A leucine stands among glutamates on a helical stretch of phosphoribosyl-ATP pyrophosphatase from Alphaproteobacteria, with a cluster of lysines a few turns away. This enzyme is our target, and the binder is a 121-residue nanobody. All the structures and binding changes here are computed, and none has been measured.

The target sequence: MSDSLHRLHAAVLDARHRDPARSRTAKLFADGLPKIAKKVAEEAIELSLEALQRDREAAIRESADLIYNLTVLWAALDIAPTEVWGELDRRERLYGIAEKLPKGGGARRRRQARQPALTLAPLPR

The starting nanobody: QVQLVESGGGLVQAGGSLRLSCAASGFTDSILFMAWYRQAPGKEREWVAAINVRKGITRYADSVKGRFTISRDNAKNTVYLQMNSLKPEDTAVYYCNVIIFSDSVGLGFYWGQGTQVTVSA

The two are predicted to dock like this:
Amino acid sequence: MSDSLHRLHAAVLDARHRDPARSRTAKLFADGLPKIAKKVAEEAIELSLEALQRDREAAIRESADLIYNLTVLWAALDIAPTEVWGELDRRERLYGIAEKLPKGGGARRRRQARQPALTLAPLPR
Amino acid sequence: QVQLVESGGGLVQAGGSLRLSCAASGFTDSILFMAWYRQAPGKEREWVAAINVRKGITRYADSVKGRFTISRDNAKNTVYLQMNSLKPEDTAVYYCNVIIFSDSVGLGFYWGQGTQVTVSA
């Protein structure tokens, strides 16, 4: 998990206690989970439209906006970013490139029939 | 539930102009995006233009950039598509689309019934 994401998460948690009139993040927390979820949906749709236009610069900016709103959503649900990255690491160990497979029966029989002897111990820090 | 009423389609000669309208009702405070799509005979429905309701930002498919303009009447929750320099390949049924997000529905997608645009040579 990047250093920038760690700093963003810490800043988002700190912002819960700030004046909503002076902090966008505090305002989002004051408005509540439905508003936070709406912002995530809006930014995701905008990013998709920018991708259809092949607007690389706008997509970078909108990706940052989406990530910011995701960290607010995670904080509102008491999810730490390390838990999300932990799920990505688990998928990578089981399936390679963290690819989510379509449901189709039989897929990833290795996952079902063979709980690997491989430990799920935390990666070294 | 969002209801959509489209109008403004018709027959026009190449090089001409048309203005489509789509009036939205129901859950209108929950609308995130309004958009136009089109479907020509034998082809898949394709995206044409969209407007972000909150930001006012507009986006266009490459095939219509510079010729079509999407706009919105803030007071009436109506979206327009001004179509200039029309070509025969613009012939299609044009569909209005809205995307909403609300506490009661979550993320929802709603379509109008379509309006025919025919561009003759």

Residues are numbered sequentially along each chain, with no antibody numbering scheme. The starting design serves as the current lead at the outset, although it cannot be placed on the target with any confidence.

Trial 1 makes D29E in CDR1, and predicted affinity is about preserved. The edit keeps the charge and adds a methylene, and the binder's Glu29 finds no lasting partner on the target. Asp29 stays.

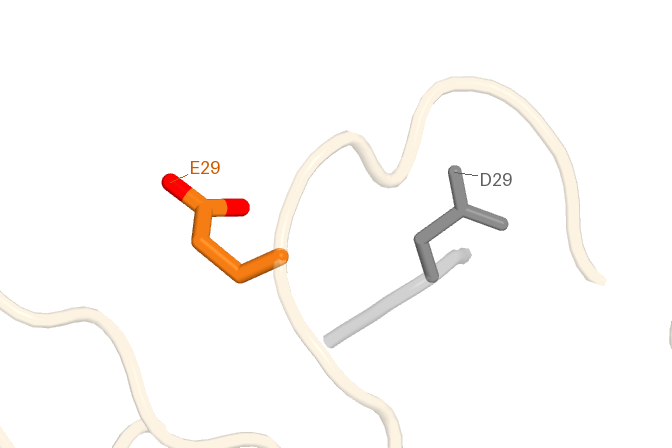
D29E, with the old side chain gray and the new one orange; target residues, blue in the close-ups, are too distant to appear here. Here and below, any dashes link polar atoms that lie close in one sampled model; the discussion ignores those that don't recur across predictions.

In trial 2, the prediction is that L32G/K55R/I57Y would make binding weaker. The binder loses a CDR1 side chain and gains bulk in CDR2, but neither design docks convincingly, so contacts cannot tell us which edit matters.

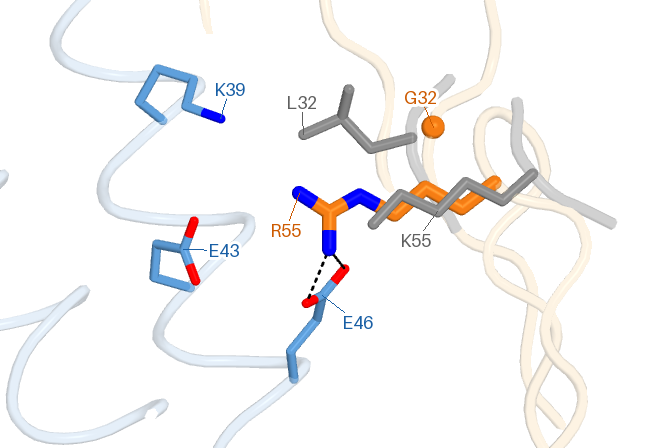
K55R and L32G near target Lys39, Glu43 and Glu46, with the old binder laid onto the new pose.

The I99L variant of trial 3 looks, as modelled, like a worse binder than the current lead. This CDR3 edit only moves a branch along the side chain, and without a reliable pose the loss goes unexplained.

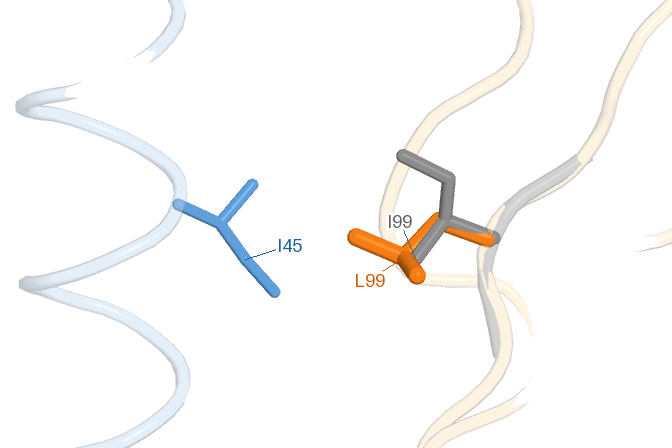
I99L beside target Ile45, with the old binder laid onto the new pose.

Trial 4, R59T, shows poorer predicted binding. A long, positive CDR2 side chain becomes short and neutral, which could be a handicap against an acidic surface, though the placement is too uncertain to say. The starting design remains the current lead.

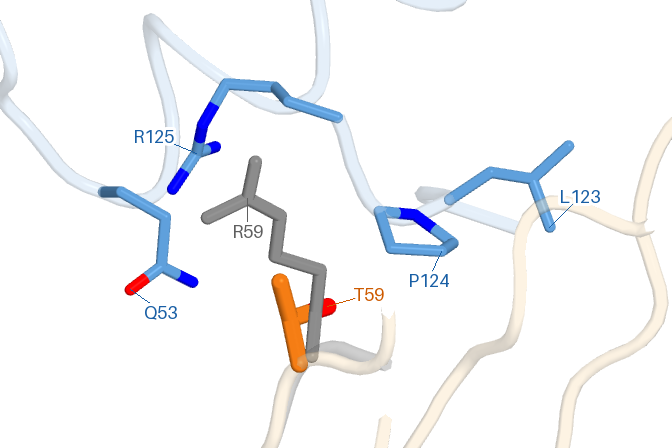
R59T with target Gln53, Leu123, Pro124 and Arg125, the old binder laid onto the new pose.

With F101W in trial 5, binding is expected to increase relative to the current lead. The nanobody now settles into a credible pose, with Trp101 of CDR3 lying against target Ala37, Lys38 and Ala41. Alanines a helical turn apart leave room for a broad ring, and the indole probably covers that patch better than a phenyl can. The edit is carried forward.

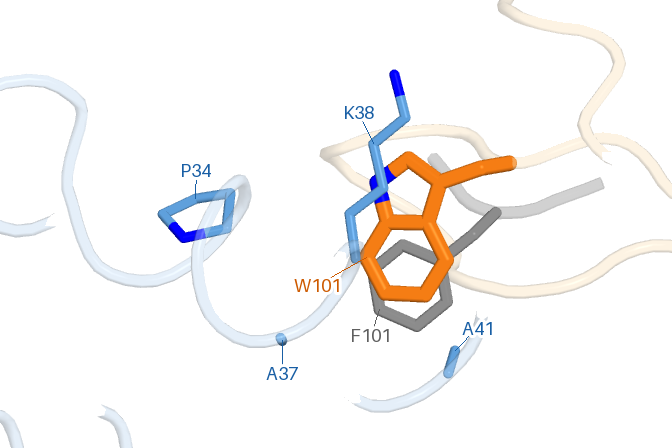
F101W with target Pro34, Ala37, Lys38 and Ala41.

The K55P/I57L/R59K substitutions of trial 6 sharply reduce predicted affinity. In the current lead, the binder's Lys55 forms salt bridges with target Glu43 and Glu62, while its Ile57 only grazes target Glu46. Its Arg59 pairs with target Glu46, Glu50 and Asp55 and rests along Leu49, Glu50 and Gln53. The variant has no dependable pose. Proline removes a charge and constrains CDR2, and lysine lacks arginine's broad hydrogen-bonding head, but the blame cannot be divided among the edits.

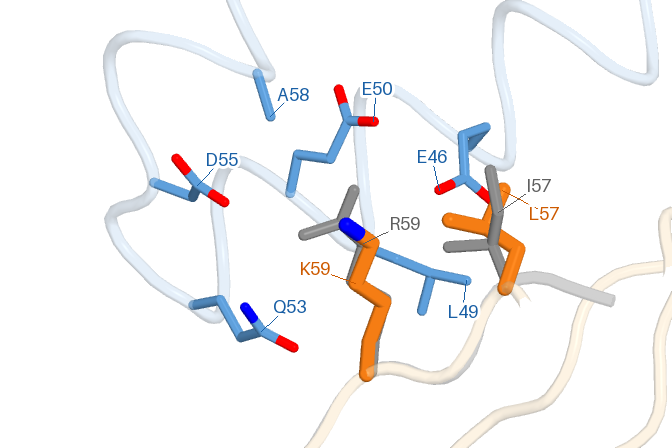
R59K and I57L laid onto the earlier pose, with target Glu46, Leu49, Glu50, Gln53, Asp55 and Ala58.

Where N52Y is made, in trial 7, computed affinity falls steeply. The binder's Asn52, in CDR2, hydrogen-bonds to target Glu42, and with tyrosine there the docking becomes uncertain. The likely trouble is a large ring in a space suited to a short amide.

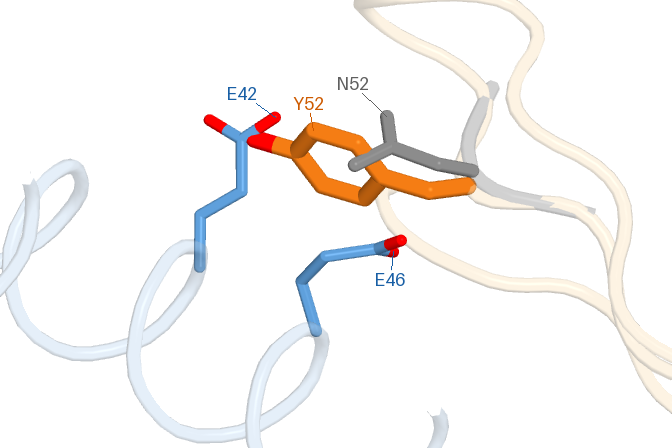
N52Y laid onto the earlier pose, with target Glu42 and Glu46.

On the prediction for trial 8, A50V/D103G/L107I would make binding much weaker. All the edited residues touch the target: binder Ala50 meets target Leu49, binder Leu107 meets target Ala41, and binder Asp103 leans on target Pro34 while pairing with Lys35. The variant cannot be placed reliably. Crowding from the β-branched side chains could contribute, as could losing the acid that faces the lysine.

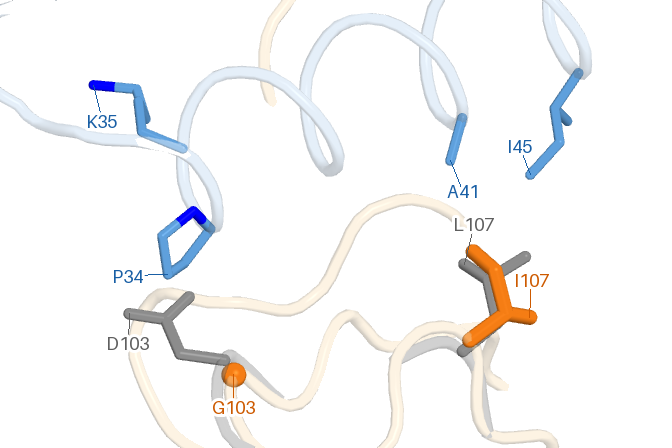
L107I and D103G with target Pro34, Lys35, Ala41 and Ile45.

In trial 9, the modelled S30Y/F33L/W101Q variant looks like a far worse binder than the current lead. Before the edits, binder Ser30 hydrogen-bonds to target Lys38, binder Phe33 spreads over target Glu42, Ile45, Glu46 and Leu49, and binder Trp101 covers the alanine patch. Afterwards no pose is trustworthy. Removing both rings plausibly strips away much of the packing, although the new tyrosine may also interfere.

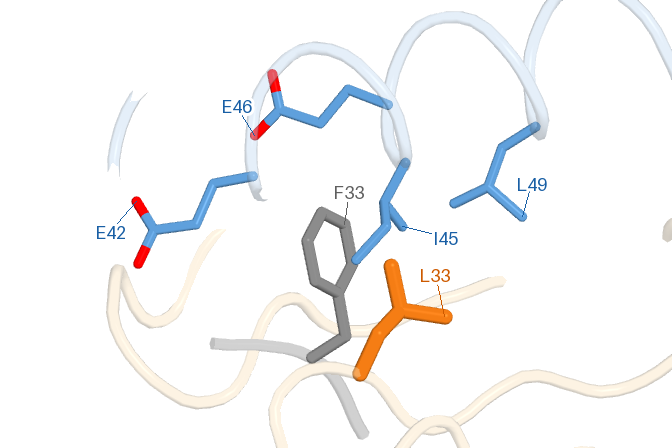
F33L with target Glu42, Ile45, Glu46 and Leu49.

Trial 10, R54A/I99F/D103L, shows much poorer computed binding. The binder's Arg54 has mixed surroundings, bridging to target Glu42 but lying near the positive Lys39. Binder Ile99 sits against target Ile45, and binder Asp103 has its salt bridge to target Lys35, which leucine cannot make. The variant loses its defined pose, perhaps through the missing charges or the added bulk. The current lead still carries F101W alone.

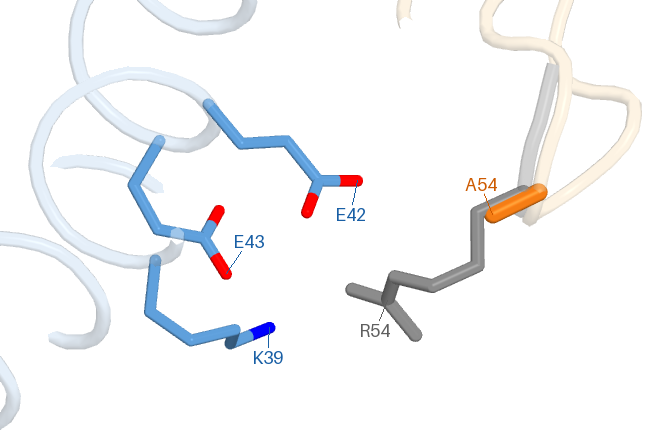
R54A laid onto the earlier pose, with target Lys39, Glu42 and Glu43.

Once I57R is introduced in trial 11, binding is expected to increase. An isoleucine that merely brushed target Glu46 becomes an arginine that forms a salt bridge with target Glu50, apparently a better use of a position facing acids. Elsewhere, binder Tyr37 picks up the target's tail, touching Thr119 and hydrogen-bonding to the backbone of Leu120 and Ala121. The bridges from binder Lys55 to target Glu62 and from binder Arg59 to target Asp55 drop out. I57R joins F101W in the current lead.

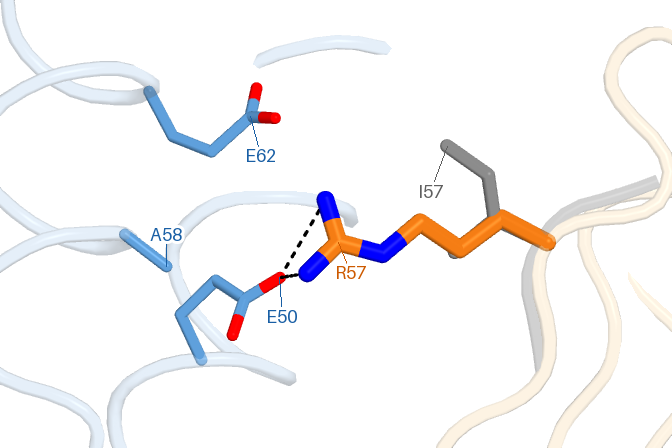
I57R with target Glu50, Ala58 and Glu62, the old binder laid onto the new pose.

The A35W/K55I/R59Y substitutions of trial 12 reduce predicted affinity. Binder Trp35 reaches target Leu49, Leu120 and Ala121, where alanine had only skimmed Leu120, and binder Tyr59 keeps the packing against target Leu49, Glu50 and Gln53. But the binder gives up the salt bridges of Lys55 to target Glu43 and Glu46, and those of Arg59 to target Glu46, Glu50 and Glu62. Its Tyr37 and Ile99 also lose some contact with the tail. The new nonpolar contact seemingly fails to repay these losses.

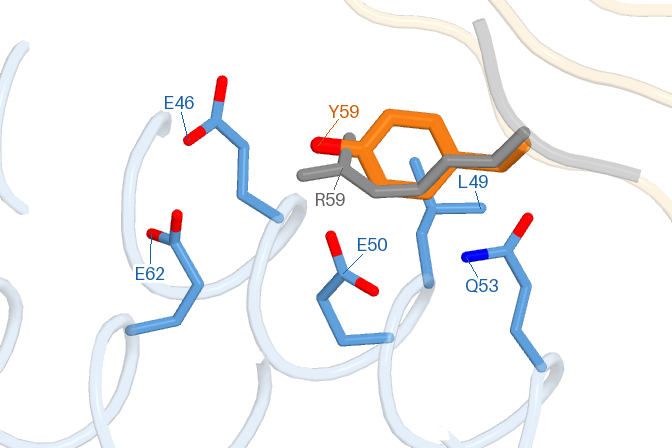
R59Y with target Glu46, Leu49, Glu50, Gln53 and Glu62.

Where S102T is made, in trial 13, modelled affinity holds roughly steady. Neither serine nor threonine at this CDR3 position engages the target consistently. Binder Ser30 and Leu32 let go of target Lys38, binder Tyr37 loses its bond to target Ala121, and binder Lys55 comes near target Lys39, all at little apparent cost. The current lead is unchanged.

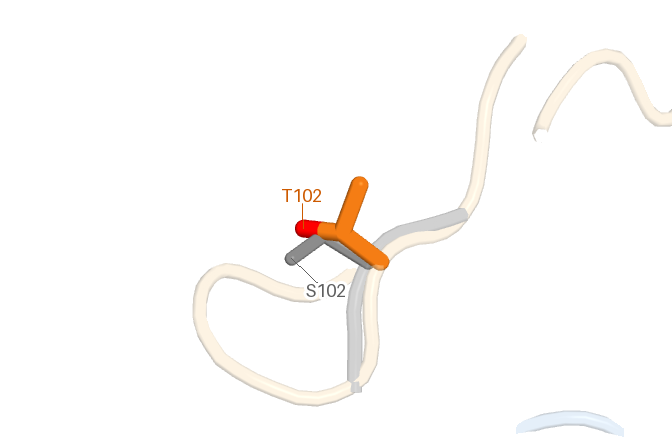
S102T, with no target residue near enough to be drawn.

Trial 14 brings the prediction that L32M/R54G/S102T would make binding stronger. The binder's Met32 keeps leucine's contact with target Lys38 and extends to Glu42. Its Gly54 makes no steady contact, shedding both arginine's bridge to target Glu42 and its awkward approach to Lys39. Binder Lys55 takes up Glu42, though it now lies near Lys39 itself, and the hydrogen bonds from binder Ser30 and Tyr37 to the target disappear. Since S102T alone changed little, the gain probably comes from one or both of the other edits. All three are carried forward.

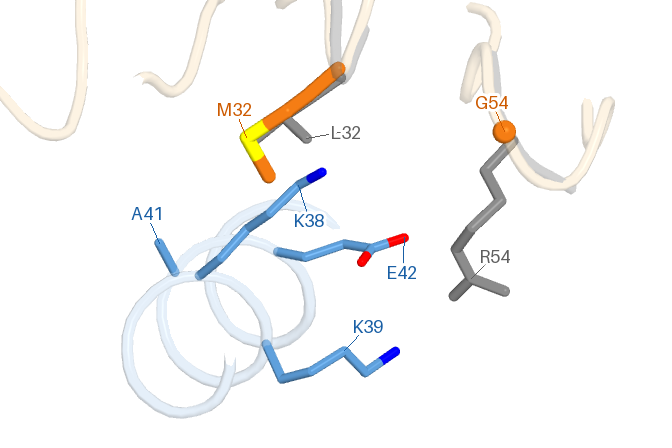
L32M and R54G with target Lys38, Lys39, Ala41 and Glu42.

The R59I variant of trial 15 looks, by computation, like a much worse binder than the current lead. Isoleucine still touches target Leu49 and Gln53 but cannot replace arginine's salt bridges to Glu46, Glu50 and Glu62. Binder Arg57 picks up target Glu46, yet the binder's Ala50, Lys55 and Leu107 lose contact with target Leu49, Glu42 and Ala41, respectively. With the edit isolated, we can reasonably infer that nonpolar packing alone is not enough here.

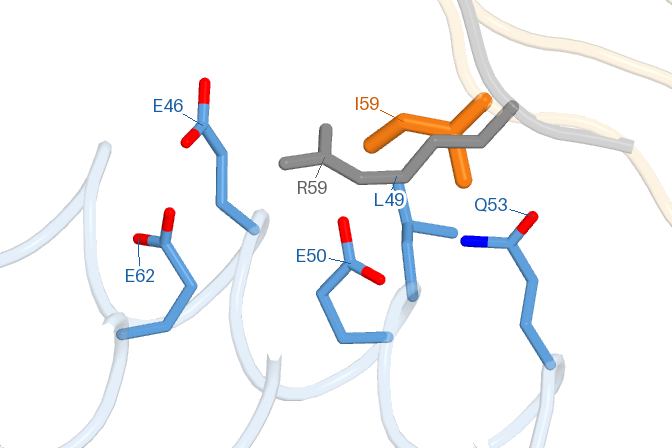
R59I with target Glu46, Leu49, Glu50, Gln53 and Glu62.

In trial 16, the N52T substitution greatly reduces predicted affinity. In the current lead, binder Asn52 hydrogen-bonds to target Glu42 and Glu46, and with threonine the complex is no longer well defined. Threonine is small and polar, so bulk alone cannot explain both this result and the tyrosine one. The position seems to need the particular reach and geometry of the amide.

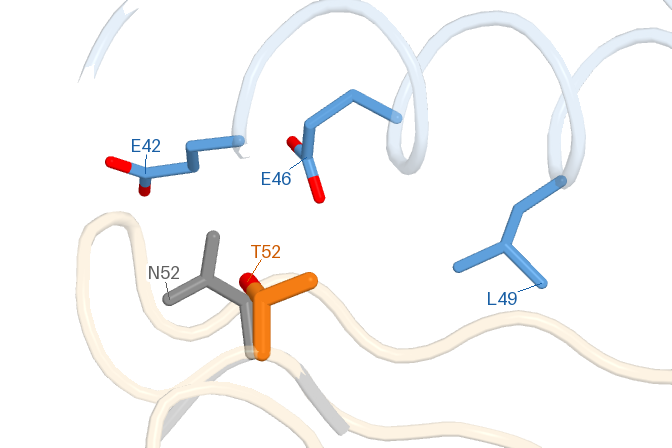
N52T laid onto the earlier pose, with target Glu42, Glu46 and Leu49.

With R57Y in trial 17, binding is expected to decrease relative to the current lead. The binder's Arg57 by now pairs with target Glu50 and Glu62, whereas tyrosine holds on to nothing consistently. Arginine has outdone both isoleucine and tyrosine here, which suggests that charge matters more than size.

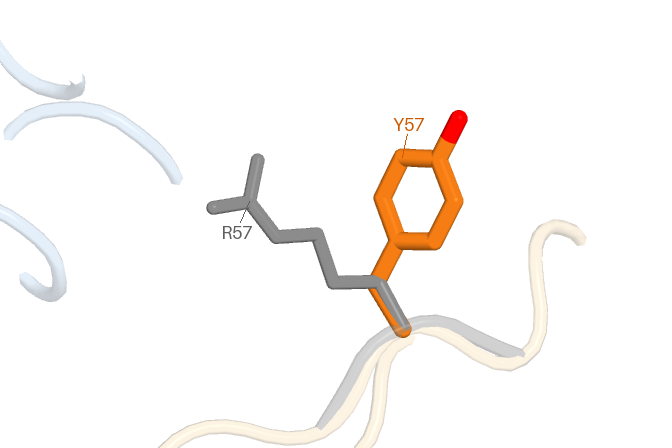
R57Y, with the old binder laid onto the new pose and no target residue near enough to be drawn.

The F33I substitution of trial 18 severely reduces computed affinity. The phenyl ring spans target Glu42, Ile45, Glu46 and Leu49, while isoleucine reaches only Ile45. Binder Met32 and Lys55 also lose target Glu42, and binder Trp47 loses target Gln53. The flat ring appears both to cover successive turns of the helix and to help seat its neighbours, so Phe33 stays.

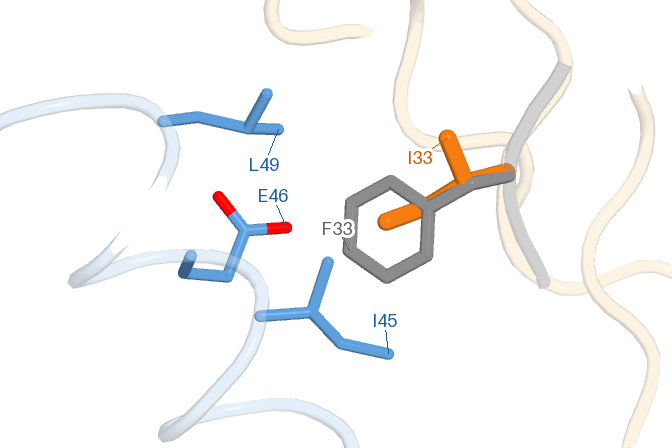
F33I with target Ile45, Glu46 and Leu49, the old binder laid onto the new pose.

The best design overall is that of trial 14, which carries L32M/R54G/I57R/F101W/S102T. It is predicted to bind far better than the start, with moderate confidence in the modelled interface.

Its sequence: QVQLVESGGGLVQAGGSLRLSCAASGFTDSIMFMAWYRQAPGKEREWVAAINVGKGRTRYADSVKGRFTISRDNAKNTVYLQMNSLKPEDTAVYYCNVIIWTDSVGLGFYWGQGTQVTVSA

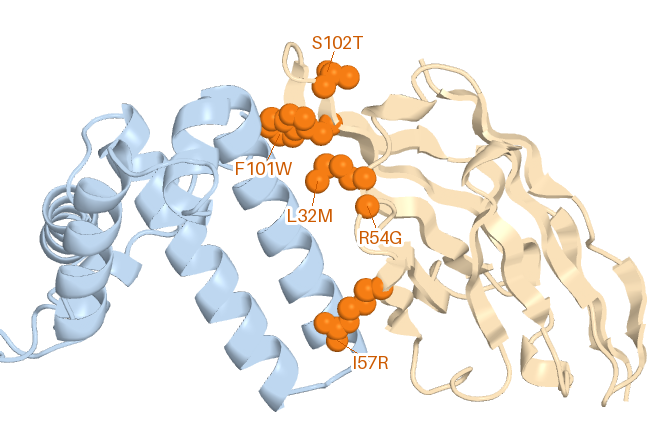
The whole final complex, with the target pale blue, the binder pale orange and the side chains that differ from the start as orange spheres.

The predictions favor a binder that lays aromatic rings along the nonpolar stripe of the target helix: Phe33 over target Ile45 and Leu49, and Trp101 over target Ala37, Lys38 and Ala41. The binder's Met32, Trp47, Ala50, Ile99 and Leu107 fill in around them, though their individual contributions are less well established.

Beside that stripe, the predictions favor a CDR2 matched to the glutamates. That means the amide of binder Asn52 at target Glu42 and Glu46, and arginines at binder positions 57 and 59 that between them reach target Glu46, Glu50 and Glu62. Binder Lys55, facing target Glu42 and Glu43, and CDR3's Asp103, facing target Lys35, follow the same charge pattern, but were only edited along with other residues. Binder position 54, near target Lys39, can do without its arginine, and positions 29 and 102 tolerate conservative edits. The changes to avoid, on these predictions, are trading the rings for smaller side chains, replacing Asn52, and putting neutral residues where the arginines meet the target's acids.